The target was a HigA family addiction module antidote protein from Sutterellaceae.

Target sequence: MKVKPIPEKTALPPGSMIGEMLAMQQISLSRFASALEMTETDAESLLAGSLPLTDAIAKKLETLLDLPAHFWLGLEASYRSDLKK

Starting nanobody, numbered sequentially along the chain: QVQLQESGGGLVQPGGSLRLSCAASGSIFIIYLMGWYRQAPGKQREQVATINSGGKKLYADSVKGRFTISRDNAKNTVYLQMNSLKPEDTAVYYCNAYASDPSGRIFASWGQGTQVTVSS

Computed backbone of the complex, before any changes:
Amino acid sequence: MKVKPIPEKTALPPGSMIGEMLAMQQISLSRFASALEMTETDAESLLAGSLPLTDAIAKKLETLLDLPAHFWLGLEASYRSDLKK
Amino acid sequence: QVQLQESGGGLVQPGGSLRLSCAASGSIFIIYLMGWYRQAPGKQREQVATINSGGKKLYADSVKGRFTISRDNAKNTVYLQMNSLKPEDTAVYYCNAYASDPSGRIFASWGQGTQVTVSS
């Protein structure tokens, strides 16, 4: 069996899910950065989990990806909680 | 936590159809997004289709017009109707869900996967 379930308790950065949705919708990094009103460098940092997902970013993600801002903030909270262990 | 159980996979000839089901159970507060991923041997897992709590459906380009995601909220179940199947659709299909707990934290839950094989 070549199935690899996602490991369990470790929260992934929100950027992991964002990246998957961008790929499914064929949204380029350039278009993503523009929609979030940030540079491509900052957009890459957000996708990698090194740039904090703020309220302002969450509201723009709601418009772009059609999931509410508190969903994105909830993902960020889970990720940051797991970083503290 | 949310537990997910997939069913409906199998062996089918090209041009055939299958309907996958994914039932969610357990400690369910709010499910924001449910969907299907697939992973073929030697390939990265890819997102195939999602349905959000408002009913918005998204599909990968490779399955648009052939696959339909739907949801029965009363049963906490999502379906993937797969029509006009091709050999390249061969993969293990995984259901997943993004759900909150009462604290507002968001967790991903994954099923064990169900094999779909499209072969002449």

All structures and binding outcomes described here were predicted by computation rather than measured.

## Design 1: Y98V and I106V

Two CDR3 residues became valine. Tyr98 had packed against target Met17, Phe71 and Leu75, while Ile106 touched target Phe71, Gly74 and Leu75 and made backbone hydrogen bonds to Gly74 and Ser78. Bearing both substitutions, the binder was predicted to bind less strongly. Val98 reached only Phe71, the pose shifted and both hydrogen bonds disappeared, perhaps for want of the ring's support. The starting nanobody remained the template, the best design so far.

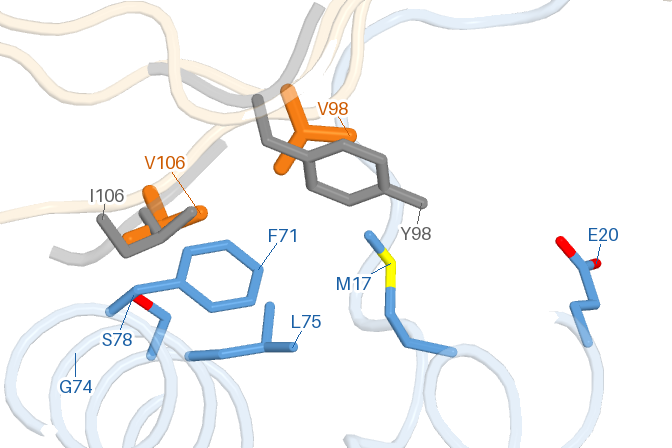
Y98V and I106V (old side chains gray, new orange) with target Met17, Phe71, Gly74 and Leu75 (blue). These views use one predicted model apiece and draw its polar contacts as dashes; the text counts only contacts that most of the models share.

## Design 2: L58V and I106V

I106V was next paired with L58V in CDR2, where leucine had touched target Gln25. Set against the template, this variant was a stronger predicted binder and replaced it. Val58 contacted target Met24 as well as Gln25, and Val106 kept all of isoleucine's interactions. Binder Arg45 gained a salt bridge to target Glu20 and contact with Ile6. A closer overall fit may explain the gain, though neither substitution was isolated.

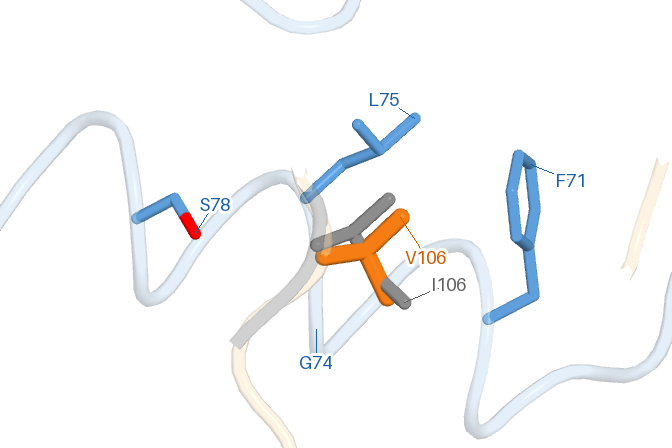
I106V with target Phe71, Gly74, Leu75 and Ser78.

## Design 3: L33T

Threonine replaced Leu33 of CDR1, which had rested on target Leu67. L33T was expected to render the binder far less potent. No reliable bound structure emerged, but a short, polar side chain probably made a poor partner for the target's leucine.

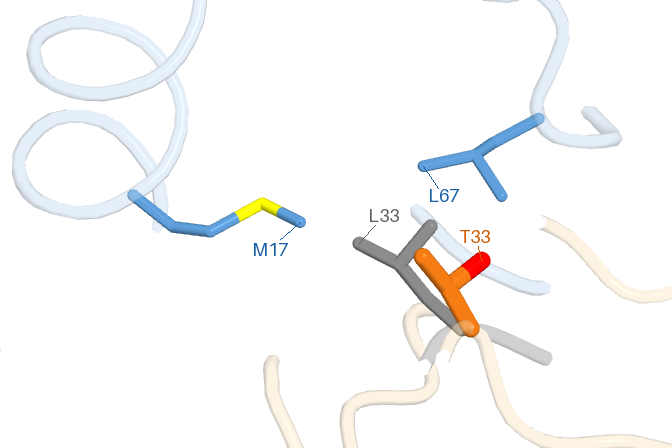
L33T, laid onto the template's pose, with target Met17 and Leu67.

## Design 4: Y32M

Methionine replaced Tyr32 of CDR1, which had touched target Pro68, His70 and Phe71 and hydrogen-bonded to His70. Its computed binding was judged about equivalent, and the template was retained. Met32 lost Pro68 and the hydrogen bond, while binder Leu33 gained contact with Phe71. Nonpolar packing apparently sufficed here.

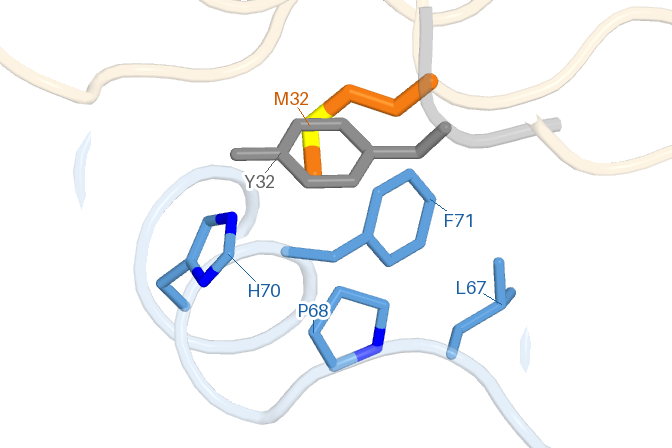
Y32M with target Pro68, His70 and Phe71.

## Design 5: L33Y and R105W

Aromatic residues replaced Leu33, the partner of target Leu67, and CDR3's Arg105, which had touched target Ala77 and Ser78 and hydrogen-bonded to Ser81. With these substitutions, the binder was predicted to bind less strongly. Tyr33 additionally reached target Met17 and Met21, and Trp105 packed without the hydrogen bond. Binder Lys56 lost its salt bridge to target Asp66, suggesting that the added bulk disturbed other contacts.

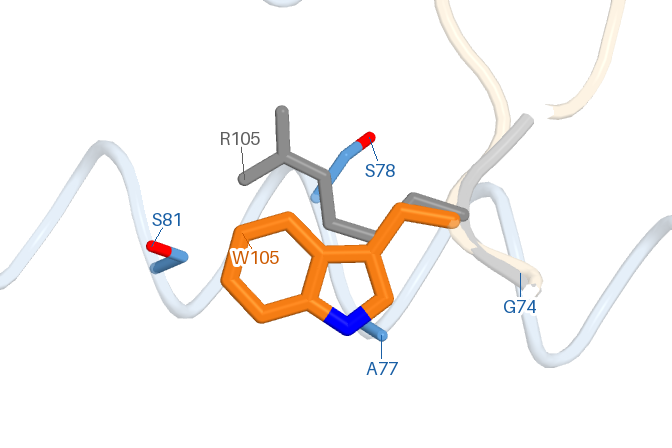
R105W with target Ala77, Ser78 and Ser81.

## Design 6: V106M

Val106, seated against target Phe71, Gly74 and Leu75, became methionine. The variant was modelled as a roughly equivalent binder and was not adopted. Met106 kept that packing and the backbone bond to target Ser78 but lost the one to Gly74. The site seemed to tolerate a longer nonpolar chain without rewarding it.

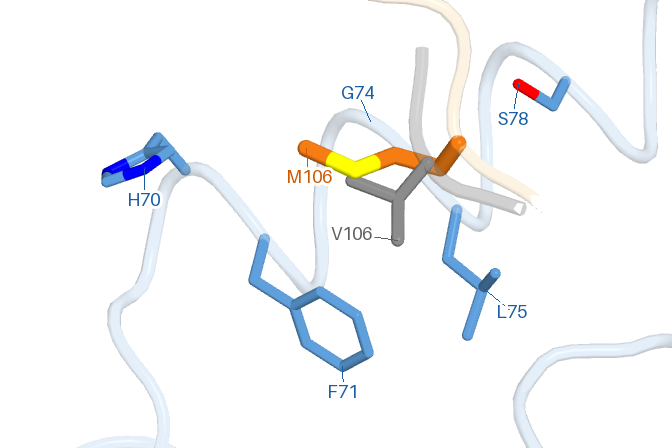
V106M with target Phe71, Gly74, Leu75 and Ser78.

## Design 7: L33V and V106I

Leu33, against target Leu67, was shortened to valine, and Val106, against target Phe71, Gly74 and Leu75, reverted to isoleucine. The pair was expected to make the binder less potent. Both positions kept their packing partners, but the backbone bond to Gly74 was lost, as was binder Arg105's contact with target Ala77. Either substitution could have loosened the fit.

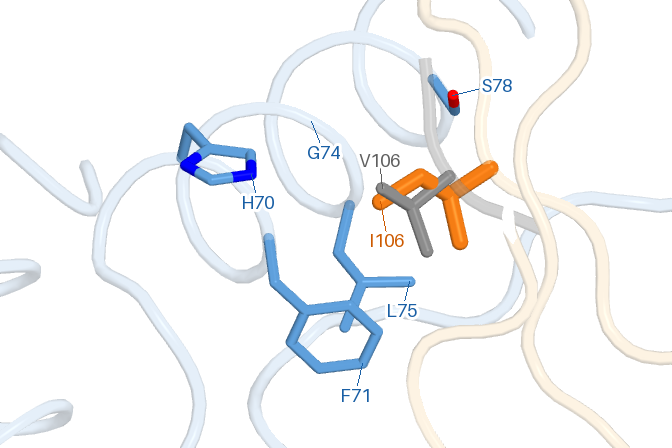
V106I with target Phe71, Gly74, Leu75 and Ser78.

## Design 8: L33F and R105Q

Phenylalanine replaced Leu33 beside target Leu67, and glutamine replaced Arg105 beside target Ala77, Ser78 and Ser81. Compared with the template, predicted binding was worse. Phe33 reached target Met17 and Met21, but Gln105 lacked the Ser81 hydrogen bond, and binder Arg45 lost its salt bridge. As in design 5, binder Thr50 left target Met24, hinting that a ring at position 33 displaced neighbouring contacts.

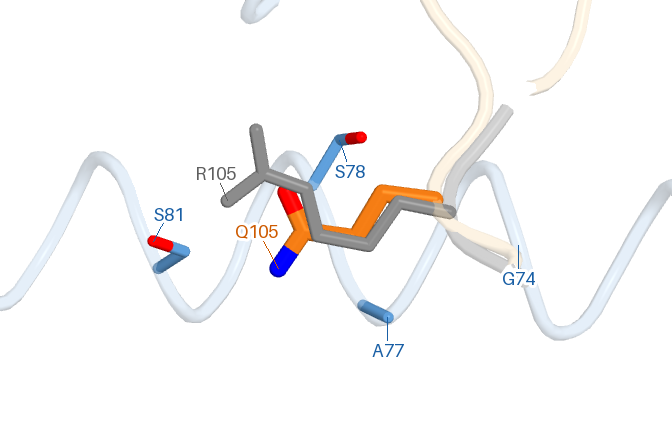
R105Q with target Ala77, Ser78 and Ser81.

## Design 9: G54S and F107Y

Gly54 of CDR2, which had no persistent target contact, became serine, and Phe107 of CDR3, which only grazed target Ser78, became tyrosine. Bearing both, the binder was predicted to bind more strongly and became the template. Tyr107 settled against Ser78, while Ser54 still had no regular partner. Tyrosine may have suited this polar surface better, although a contribution from serine could not be excluded.

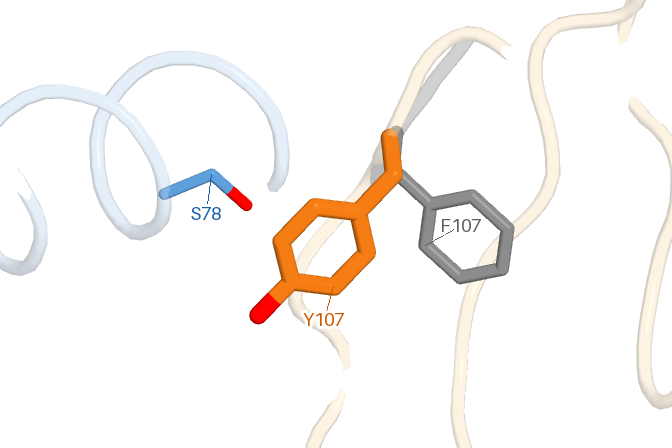
F107Y with target Ser78.

## Design 10: Y107R

The new Tyr107, lying against target Ser78, was changed to arginine. This variant was a stronger predicted binder than the template and was carried forward. Arg107 kept the Ser78 contact and formed a salt bridge with target Asp82. That attraction presumably outweighed repulsion from the nearby target Lys85.

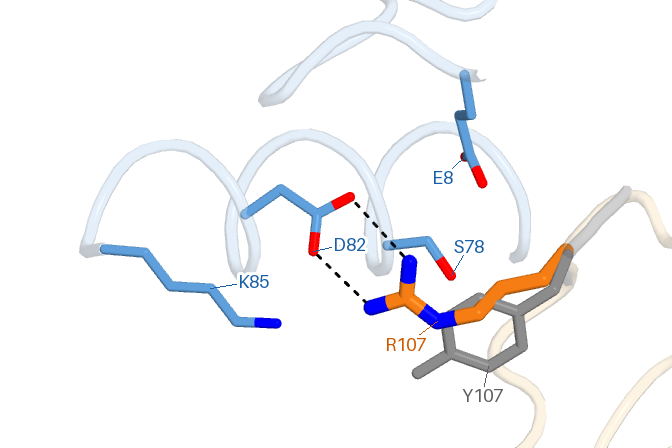
Y107R with target Ser78, Asp82 and Lys85.

## Design 11: L33K

Lysine replaced Leu33 at its contact with target Leu67. L33K was predicted to leave the binder much less potent. Lys33 touched target Asp66 and Leu67 and hydrogen-bonded to the Leu65 backbone, but the pose moved. Hydrogen bonds from binder Tyr32 and Tyr37 to target His70 and Glu20, respectively, were lost. Accommodating a charge in a nonpolar patch probably forced the rearrangement.

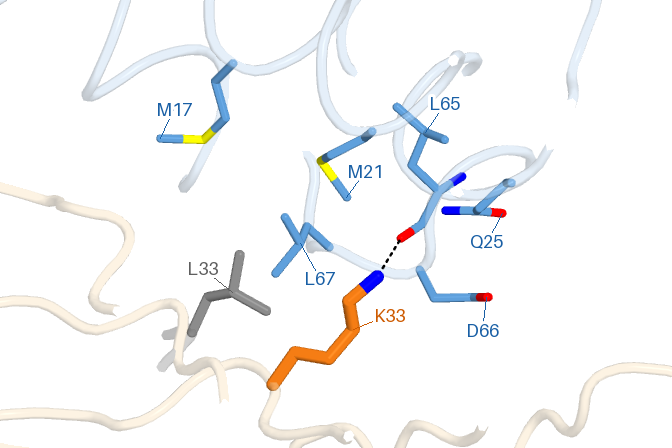
L33K with target Leu65, Asp66 and Leu67.

## Design 12: V106K

Lysine was also placed at position 106, where valine had covered target Phe71, Gly74 and Leu75. Its computed binding was judged far worse. The binder could not be placed on the target with confidence. Since methionine had been tolerated, burial of a charge was a likelier cause than chain length.

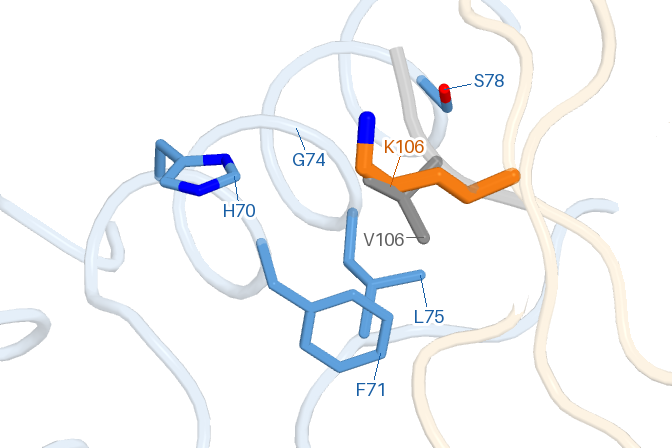
V106K with target Phe71, Gly74 and Leu75.

## Design 13: Y98M and R107N

Methionine replaced Tyr98, which spanned target Met17, Phe71 and Leu75, and asparagine replaced Arg107, the partner of target Asp82. So substituted, the binder was predicted to bind far less strongly. Met98 exchanged Leu75 for target Leu12, while Asn107 merely brushed target Ala11 and Ser78. New hydrogen bonds from binder Asn52 and Ser54 to target Asp66 apparently could not offset losing both the ring and the salt bridge.

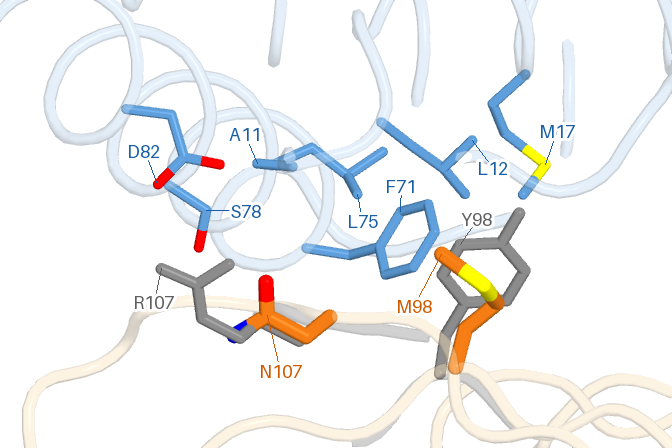
Y98M and R107N with target Leu12, Met17, Phe71, Leu75 and Asp82.

## Design 14: R105Q and R107E

Arg105, now touching only target Ala77, became glutamine, and Arg107, paired with target Asp82, became glutamate. Set against the template, the variant was a weaker predicted binder. Gln105 contacted target Ala77 and Ser78, but Glu107 made only glancing contact with target Lys9 and Ser78. The lost salt bridge was a plausible cause, though the substitutions were not separated.

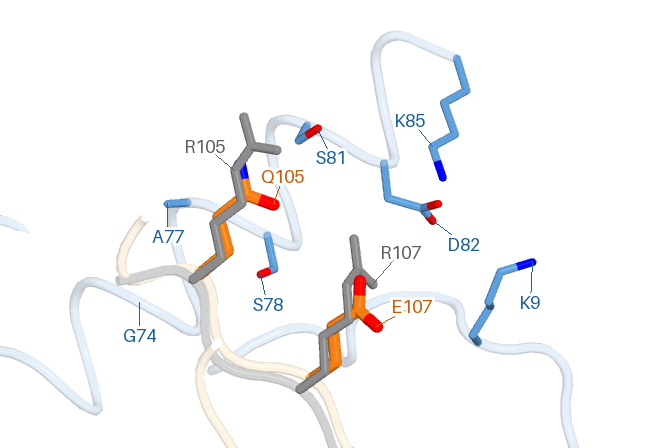
R105Q and R107E with target Lys9, Ala77, Ser78 and Asp82.

## Design 15: Y32V and Y98M

Two tyrosines flanking target Phe71 were replaced: Tyr32, which also touched target Pro68 and His70, and Tyr98, which also touched target Met17 and Leu75. The pair was expected to render the binder far less potent. No dependable complex was obtained. Removing both rings may have left too little packing around Phe71.

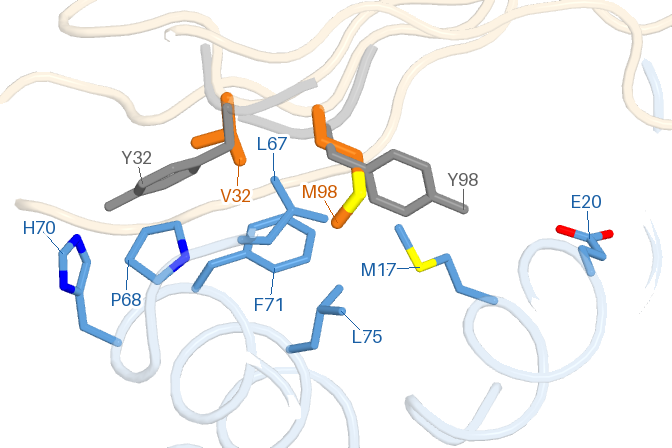
Y32V and Y98M, laid onto the template's pose, with target Met17, Pro68, His70, Phe71 and Leu75.

## Design 16: G104R

Arginine replaced Gly104 of CDR3, which had scarcely reached target Gly74. Predicted binding was judged worse than the template's. Arg104 made the same marginal contact, so the contacts did not explain the loss.

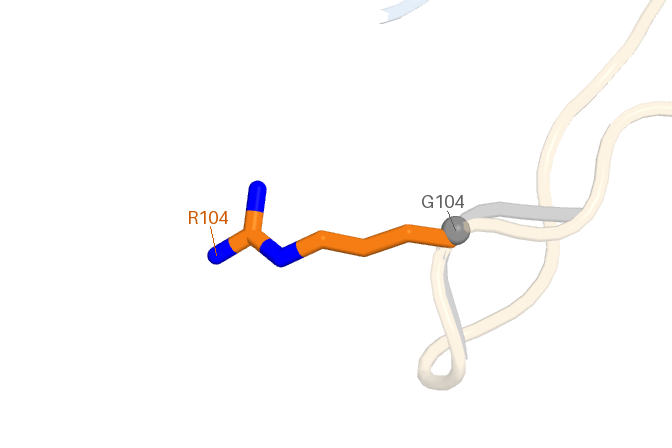
G104R, with no target residue close enough to be drawn.

## Design 17: K56H and R105T

Histidine replaced Lys56 of CDR2, which formed a salt bridge with target Asp66, and threonine replaced Arg105 beside target Ala77. Bearing both, the binder was predicted to bind with about unchanged strength, and the template stood. His56 and binder Asn52 made new hydrogen bonds to Asp66, possibly compensating for the salt bridge, while Thr105 lay against target Ser78.

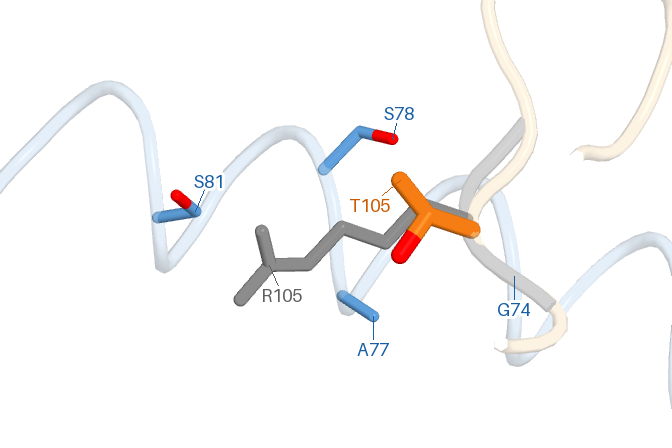
R105T with target Ala77 and Ser78.

## What the predictions favored

Design 10 was the best overall. It carried G54S, L58V, I106V and F107R, and was predicted to bind far better than the starting nanobody, with a confidently modelled interface.

Final sequence: QVQLQESGGGLVQPGGSLRLSCAASGSIFIIYLMGWYRQAPGKQREQVATINSSGKKVYADSVKGRFTISRDNAKNTVYLQMNSLKPEDTAVYYCNAYASDPSGRVRASWGQGTQVTVSS

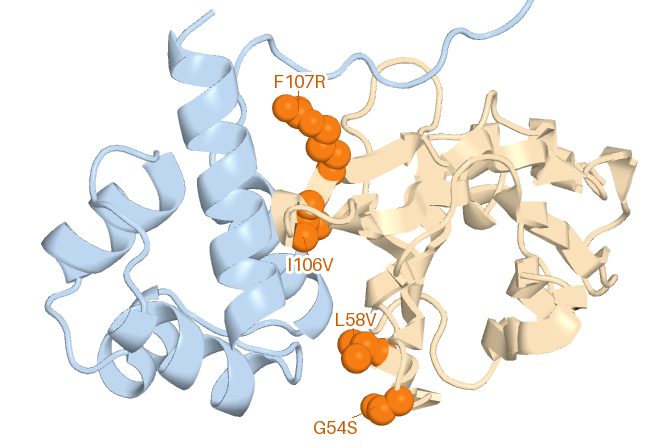
The final complex, with the target pale blue, the binder pale orange and side chains differing from the start as orange spheres.

The predictions favored a nonpolar core, with binder positions 32, 33, 98 and 106 covering target Met17, Leu67, Phe71 and Leu75. Leucine was preferred at 33 and tyrosine at 98, although Tyr98 was never changed alone. Position 32 accepted tyrosine or methionine. Position 106 suited a nonpolar residue such as valine, with its backbone bonded to target Gly74 and Ser78.

Around this core, they favored partners for the target's acidic residues: arginine at 107 for Asp82, lysine or a hydrogen-bonding residue at 56 for Asp66, and the unvaried framework Tyr37 and Arg45 for Glu20. They disfavored lysine at 33 or 106, threonine at 33, arginine at 104, and the combinations that removed Tyr98 or Arg107.